Designing a minibinder for a Hellea acyl-CoA thioesterase

Let us begin with an arginine. It sat almost at the tip of the target's chain, on a loop beside a β-sheet, and put a positive charge at one end of the binding site. The target was an acyl-CoA thioesterase from Hellea sp., and the binder was a 94-residue miniprotein. Every structure and binding outcome here came from a prediction model, with nothing measured at the bench.

Target sequence: MKRPSTPKKDIYKYFIRIKTRWNDNDSYGHVNNAIYHEYMDTVVNNFLIEHKITNSSESSPIGFVVSNSCTYFRPVKYPDTLNIGLRIIKIGKSSVTYDVGIFKNNEPEASARGTYVHVYVDKKMRKPICISNKMENKLNKIRSLSN

Starting binder: NDDDDANRVPASLSVSLGVLRMLAGADDPDDDAIVETALTVVLGRAVDGFGFDPDDPDDRARIDAILADYDTAVRAALAAGPVLVTRNLRVPVN

Here is the predicted structure of the unmutated complex.
Amino acid sequence: MKRPSTPKKDIYKYFIRIKTRWNDNDSYGHVNNAIYHEYMDTVVNNFLIEHKITNSSESSPIGFVVSNSCTYFRPVKYPDTLNIGLRIIKIGKSSVTYDVGIFKNNEPEASARGTYVHVYVDKKMRKPICISNKMENKLNKIRSLSN
Amino acid sequence: NDDDDANRVPASLSVSLGVLRMLAGADDPDDDAIVETALTVVLGRAVDGFGFDPDDPDDRARIDAILADYDTAVRAALAAGPVLVTRNLRVPVN
């Protein structure tokens, strides 16, 4: 597929629901672009915590965001309710690439779509570390290459 | 041109200098190594995230423009100290 299109919900494997807040809006009456990155952080970290992939344990690797992108198809504003879908599209040696779909209200087409890339590092060395087979197995629960 | 703009939407792309430094592979990477790592990440996002085709001459020209912009922005950020480099783009959609 050469050009992106708005995704449908069925490609995503994990969802959370968020109500937008009054303060999410900028002065133009729409959700500020920086807040979309907070929504992506939320769905990714909810998944990781729910599946015990990352936790507060001292031995857990730290995921750092190497890059973050978002494409904005339609505006979102308070008081929209968001269904935020998540899937993994690539598991590298030390990295995980997520695809995030942001769907407002009951709309079937995404309002925004983002790519969120983690790199996992050793807490002490601050160097990339290979994703373990155990971690990869848990991540595979939401892996999908469907378009 | 204006017809191409009708099929484009706003987008943003951020890269983290701190993480790029870790990915550059040396204990104390120089600025060129960090920039090269950043451009590799940005190229990957342009292709995989925004659907630019590097084999299409028009898309390749746009990729090259994005990479040149990031080269400049990352070098400026390394000198000035910001930890994130964010650029706003217009990207094609179906």

At the outset, the binder's first strand paired with the target's sheet from Val66 to Tyr72. Its second helix covered the target's Phe64 and Val66, its third helix reached across the sheet, and its tail lay against that arginine, Arg3. Each round made substitutions in the best binder so far, the parent sequence, and was judged against it.

1. We start with L13H/M22D. The binder's Leu13 had rested on the target's Ser69, and Met22 on the target's Phe64, Val121 and Arg126. Predicted affinity decreased. His13 added a hydrogen bond to Ser67 and Asp22 formed a salt bridge with Arg126, but contact with Phe64 and Val121 disappeared. The polar gains probably could not repay the lost hydrophobic cover.

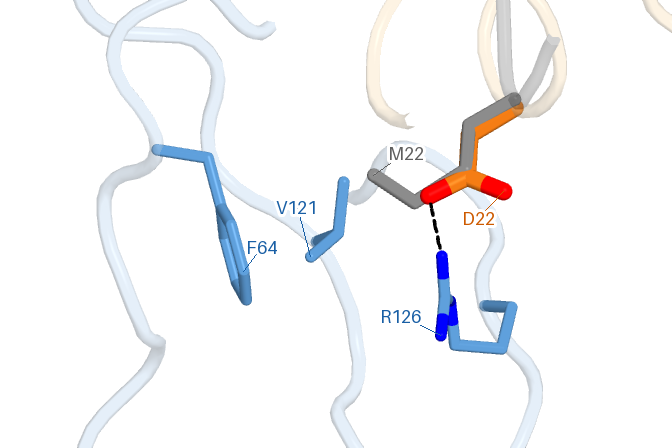
M22D is shown by the target's Phe64, Val121 and Arg126, with the old side chain gray, the new one orange and target residues blue. These views use one predicted model apiece and draw its polar contacts as dashes; the discussion ignores those that don't recur across predictions.

2. Next came R8K/Y70F. The binder's Arg8 had sat near the like-charged target Arg3, while its Tyr70, in the fourth helix, had no steady target contact. The pair was predicted to be helpful and was carried forward. Neither new residue held on to the target, but the binder's Val41 now met target Val66, and its Arg45 hydrogen-bonded to Thr115. Lysine is still positive, yet it no longer lingered near Arg3, so eased repulsion may have contributed.

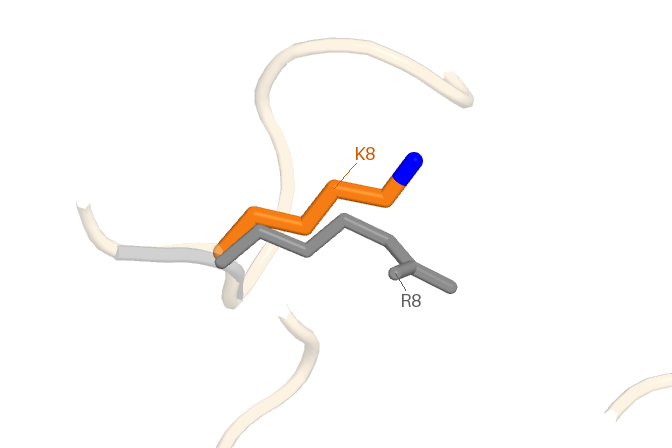
R8K is shown with no target residue near enough to draw.

3. A11K/S12K changed the pairing strand. Ala11 had grazed the target's Cys70, Thr71 and Tyr72, while Ser12 had paired with the backbone of Cys70 and hydrogen-bonded to Tyr72. By the model, this variant was far less likely to bind. It had no reliable placement, so we can only suspect that long, charged side chains disrupted the pairing.

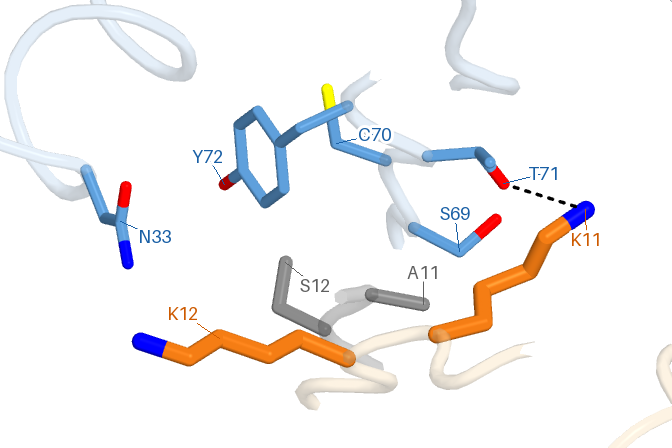
A11K/S12K is shown near the target's Cys70, Thr71 and Tyr72.

4. A11V/L23Q revisited that lightly touching alanine, along with Leu23, which had lain against the target's Val66 and Val119. It was predicted to diminish binding. Val11 gained contact with target Thr71, but Gln23 kept only Val119, and the binder's Arg45 lost its bond to Thr115. A polar amide plausibly suited this greasy patch poorly.

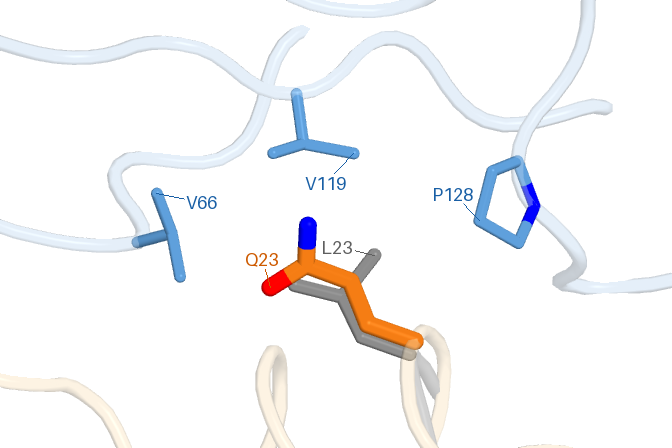
L23Q is shown with the target's Val66, Val119 and Pro128.

5. In S12V/P92R, the serine bonded to target Tyr72 was replaced together with a proline that had leaned on target Arg3. Predicted affinity fell sharply. Val12 preserved the backbone pairing but had no hydroxyl to offer Tyr72. Arg92 found no steady partner, and the binder's Asp59 lost its salt bridge to Arg3. Both the missing hydroxyl and the added positive charge were reasonable suspects.

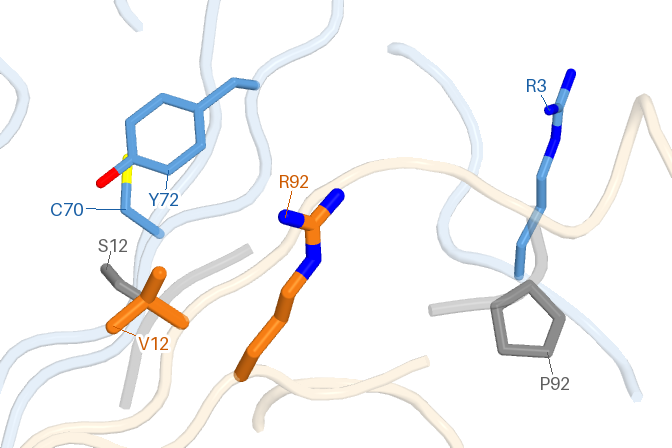
S12V/P92R is shown with the target's Arg3, Cys70 and Tyr72.

6. A11I/S16A altered both ends of the strand, where Ala11 had brushed target Thr71 and Ser16 had paired with the backbone of target Val66. The model judged it very harmful and could not settle on a pose. Alanine can still make backbone bonds, though it favors strands less, and isoleucine may have crowded position 11. The cause stayed unresolved.

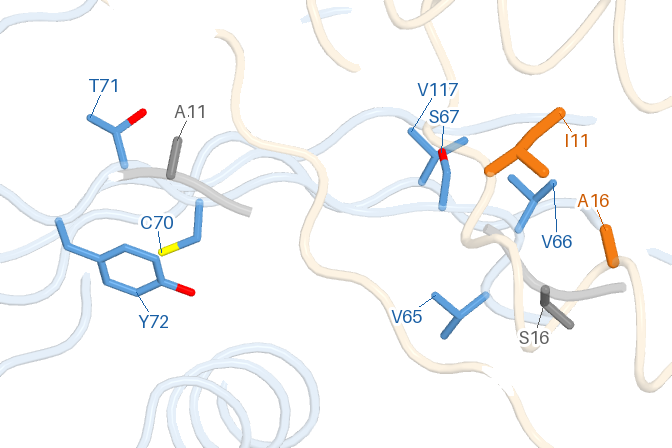
A11I/S16A, overlaid on the parent's pose, is shown along the target's Val65 to Ser67 and Cys70 to Tyr72.

7. G25N/D27A took us to a binder loop. Gly25 had made no lasting contact, and Asp27 had only skimmed the target's Lys127. The variant was less likely to bind, by the model. Neither new residue engaged the target, and the binder's Val41 left Val66. Losing glycine's flexibility or the charge near Lys127 might have mattered, but the contacts explained little.

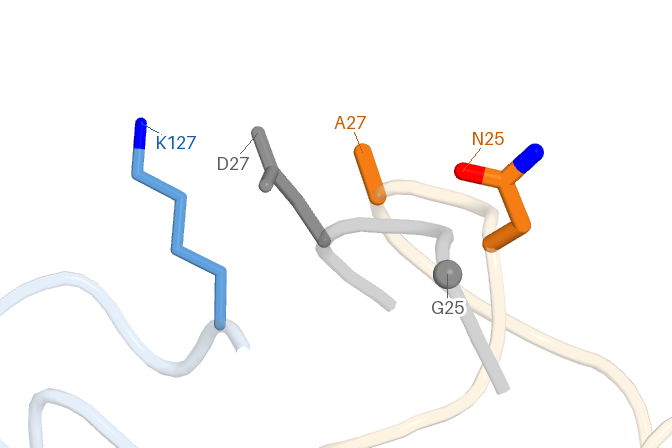
G25N/D27A is shown beside the target's Lys127.

8. V91M/N94G changed the binder's far end. Val91 had lightly touched the target's Pro4 and Thr71, while Asn94 had lain on Arg3 and made a backbone bond with Pro4. This was predicted to be harmless, and the parent stayed. Met91 settled on Pro4 as Gly94 largely let go, perhaps an even trade.

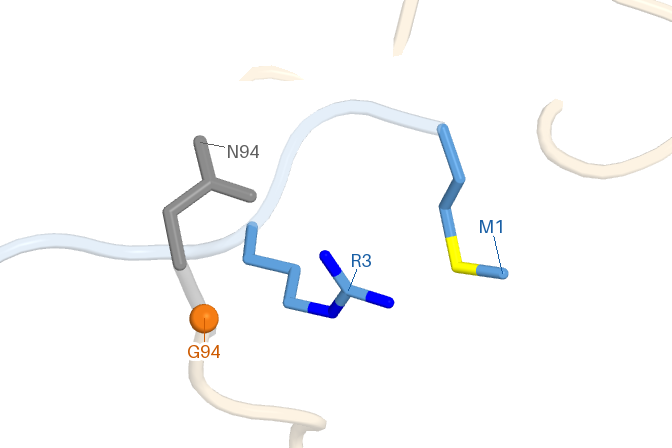
N94G is shown near the target's Met1 and Arg3.

9. Then came S16R/D30S. Ser16 had held target Val66 through its backbone, and Asp30, in a loop, had no regular partner. Predicted affinity increased, giving us a new parent sequence. Arg16 kept the backbone bond and also lay against target Val65. Arginine's long hydrocarbon stem can cover a valine while leaving its charge in water, a likely benefit, although D30S was never tested separately.

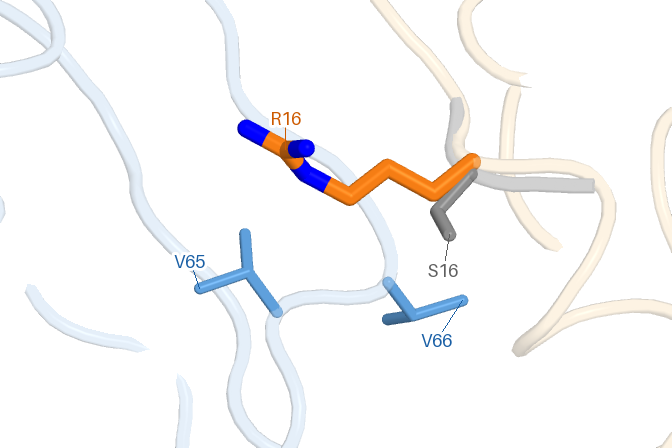
S16R is shown with the target's Val65 and Val66.

10. D48L/V91Q replaced a third-helix aspartate that had formed a salt bridge with target Lys90, and a valine that had grazed target Thr71. It was predicted to diminish binding greatly. No trustworthy pose emerged. Leucine cannot balance a lysine's charge, which made the lost bridge the likelier explanation.

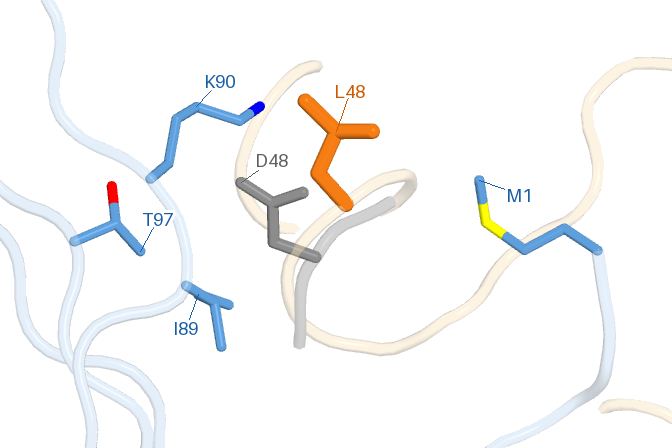
D48L, overlaid on the parent's pose, is shown near the target's Ile89, Lys90 and Thr97.

11. Consider V19L/R45A. Val19 had covered the target's Phe64 and Val66, while Arg45 had stretched over the target's Ser67, Asn68 and Val117 and bonded to Thr115. The prediction was that this was harmful. Leu19 added Val65, but the binder's Met22 slipped off Phe64, and Ala45 reached nothing. Alanine presumably left a gap over the sheet.

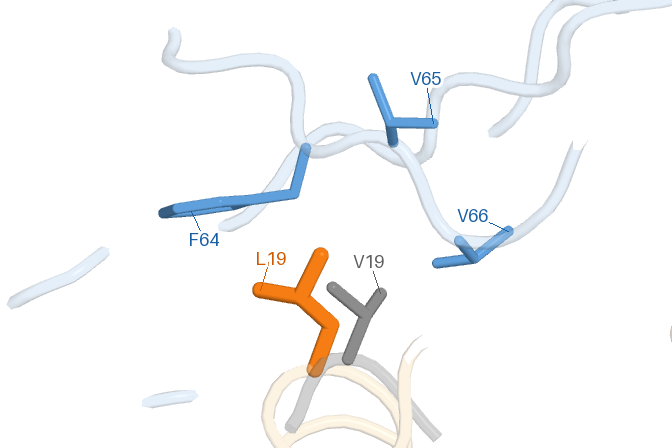
V19L is shown with the target's Phe64, Val65 and Val66.

12. L23F/N94F introduced aromatic rings where Leu23 had touched the target's Val66, Val119 and Pro128, and Asn94 had bonded to the backbone of target Arg3. Predicted affinity hardly moved, so neither was kept. Phe23 exchanged Val66 for Val121, and Phe94 rested on Arg3. The binder's Asp27 lost its bridge to Lys127 without evident net cost. Position 23 apparently tolerated a larger hydrophobic group.

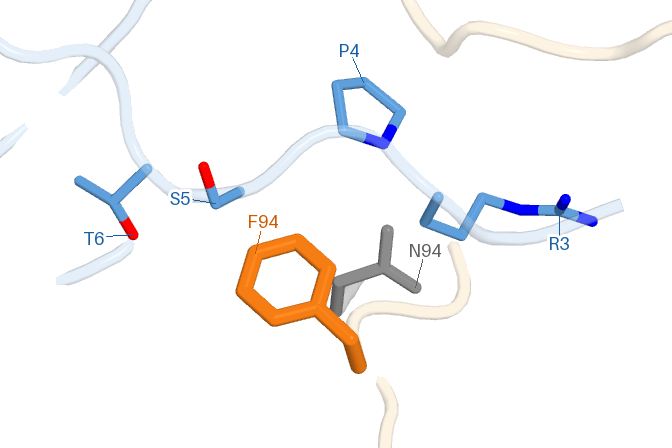
N94F is shown beside the target's Arg3, Pro4 and Ser5.

13. R45I/V47A returned to the arginine spanning the target's sheet, along with a valine that had no steady target contact. The model found the pair harmless, and the parent stood. Ile45 covered the target's Ser67, Asn68, Ser69, Thr115 and Val117 without the hydrogen bond. Set beside round 11, this suggested that filling the space mattered more than charge.

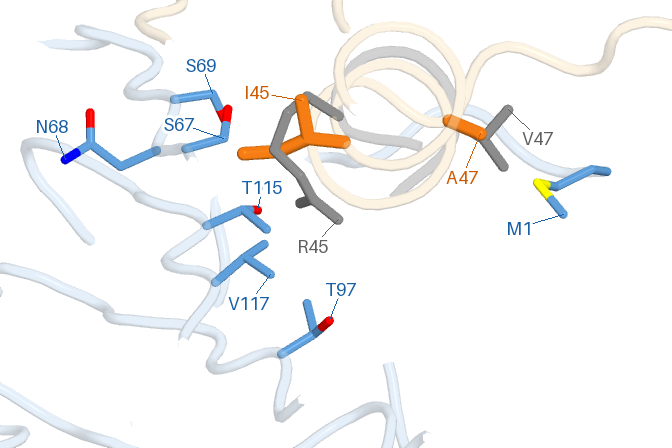
R45I/V47A is shown with the target's Ser67, Asn68, Ser69, Thr115 and Val117.

14. In L20Y/G49K, Leu20 had just reached target Val66, and Gly49 had skimmed the target's Ser69, Thr71 and Thr115. Binding became much less likely, by the model, and no dependable pose remained. Either larger side chain could have wedged the binder's helices away from the sheet.

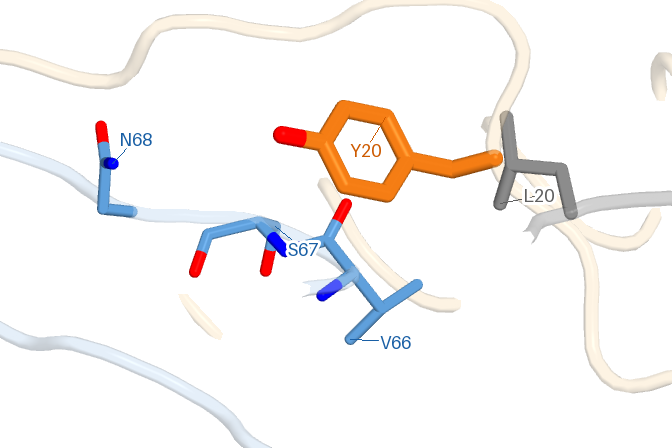
L20Y, overlaid on the parent's pose, is shown by the target's Val66, Ser67 and Asn68.

15. D2V/N94T changed both ends of the binder. Asp2 had been free of the target, and Asn94 had held target Arg3. Predicted binding was essentially unchanged, and the parent was retained. Val2 stayed free, while Thr94 made a backbone bond with target Pro4 instead. The last residue again seemed undemanding.

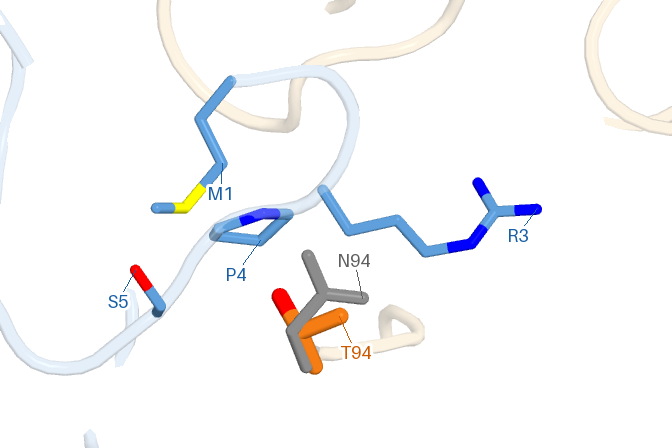
N94T is shown with the target's Met1, Arg3, Pro4 and Ser5.

16. L20V/P82Q paired the leucine at the edge of target Val66 with a loop proline that had no steady target contact. It was predicted to boost binding and became the parent sequence. Val20 still only brushed Val66, Gln82 engaged nothing, and the binder's Leu23 left Val66. These contacts did not explain the gain, which may have arisen within the binder's own fold.

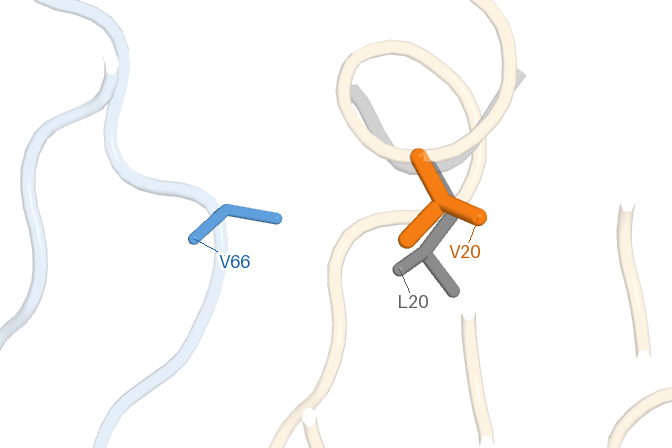
L20V is shown beside the target's Val66.

17. With G49T/V93M, we changed a glycine whose backbone had bonded to target Arg113 and a valine that had rested on target Phe73. Predicted affinity dropped. Thr49 bonded to target Thr115, and Met93 spread over the target's Pro4, Ser5 and Phe73. However, the binder's Asp48 and position 49 lost their backbone bonds to Arg113, and Arg45 lost its bond to Thr115. As in round 14, a side chain at 49 may have displaced the helix.

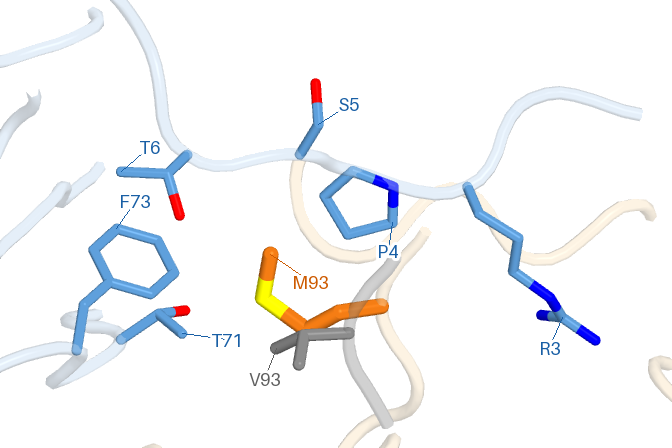
V93M is shown with the target's Pro4, Ser5 and Phe73.

The best design overall came from round 16 and carried R8K/S16R/L20V/D30S/Y70F/P82Q. By the model, it was far more likely to bind than the starting design, and its interface was confidently predicted.

Final binder: NDDDDANKVPASLSVRLGVVRMLAGADDPSDDAIVETALTVVLGRAVDGFGFDPDDPDDRARIDAILADFDTAVRAALAAGQVLVTRNLRVPVN

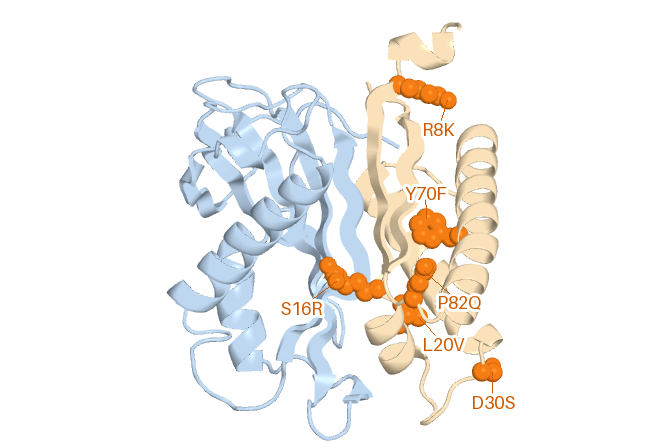
The final complex is shown with the target pale blue, the binder pale orange and side chains that differ from the start as orange spheres.

So what did this target want? Substitutions always came in pairs, so the lessons for single positions remain inferences. The predictions favored a strand paired with the target's Val66 to Tyr72, with alanine at binder position 11, serine at 12 to bond Tyr72, and a long side chain at 16 over Val65. They favored hydrophobic residues at 19, 22 and 23 against the target's Phe64, Val66, Val119, Val121 and Pro128, with a compact valine at 20.

On the third helix, they favored enough bulk at 45 to cover the sheet, aspartate at 48 facing target Lys90, and glycine at 49 beside target Arg113. Position 94 was forgiving. The changes to avoid, by the model, were polar residues on the hydrophobic patch, larger ones at 11 or 49, an aromatic ring at 20, and extra positive charge near the residue we began with, the target's Arg3.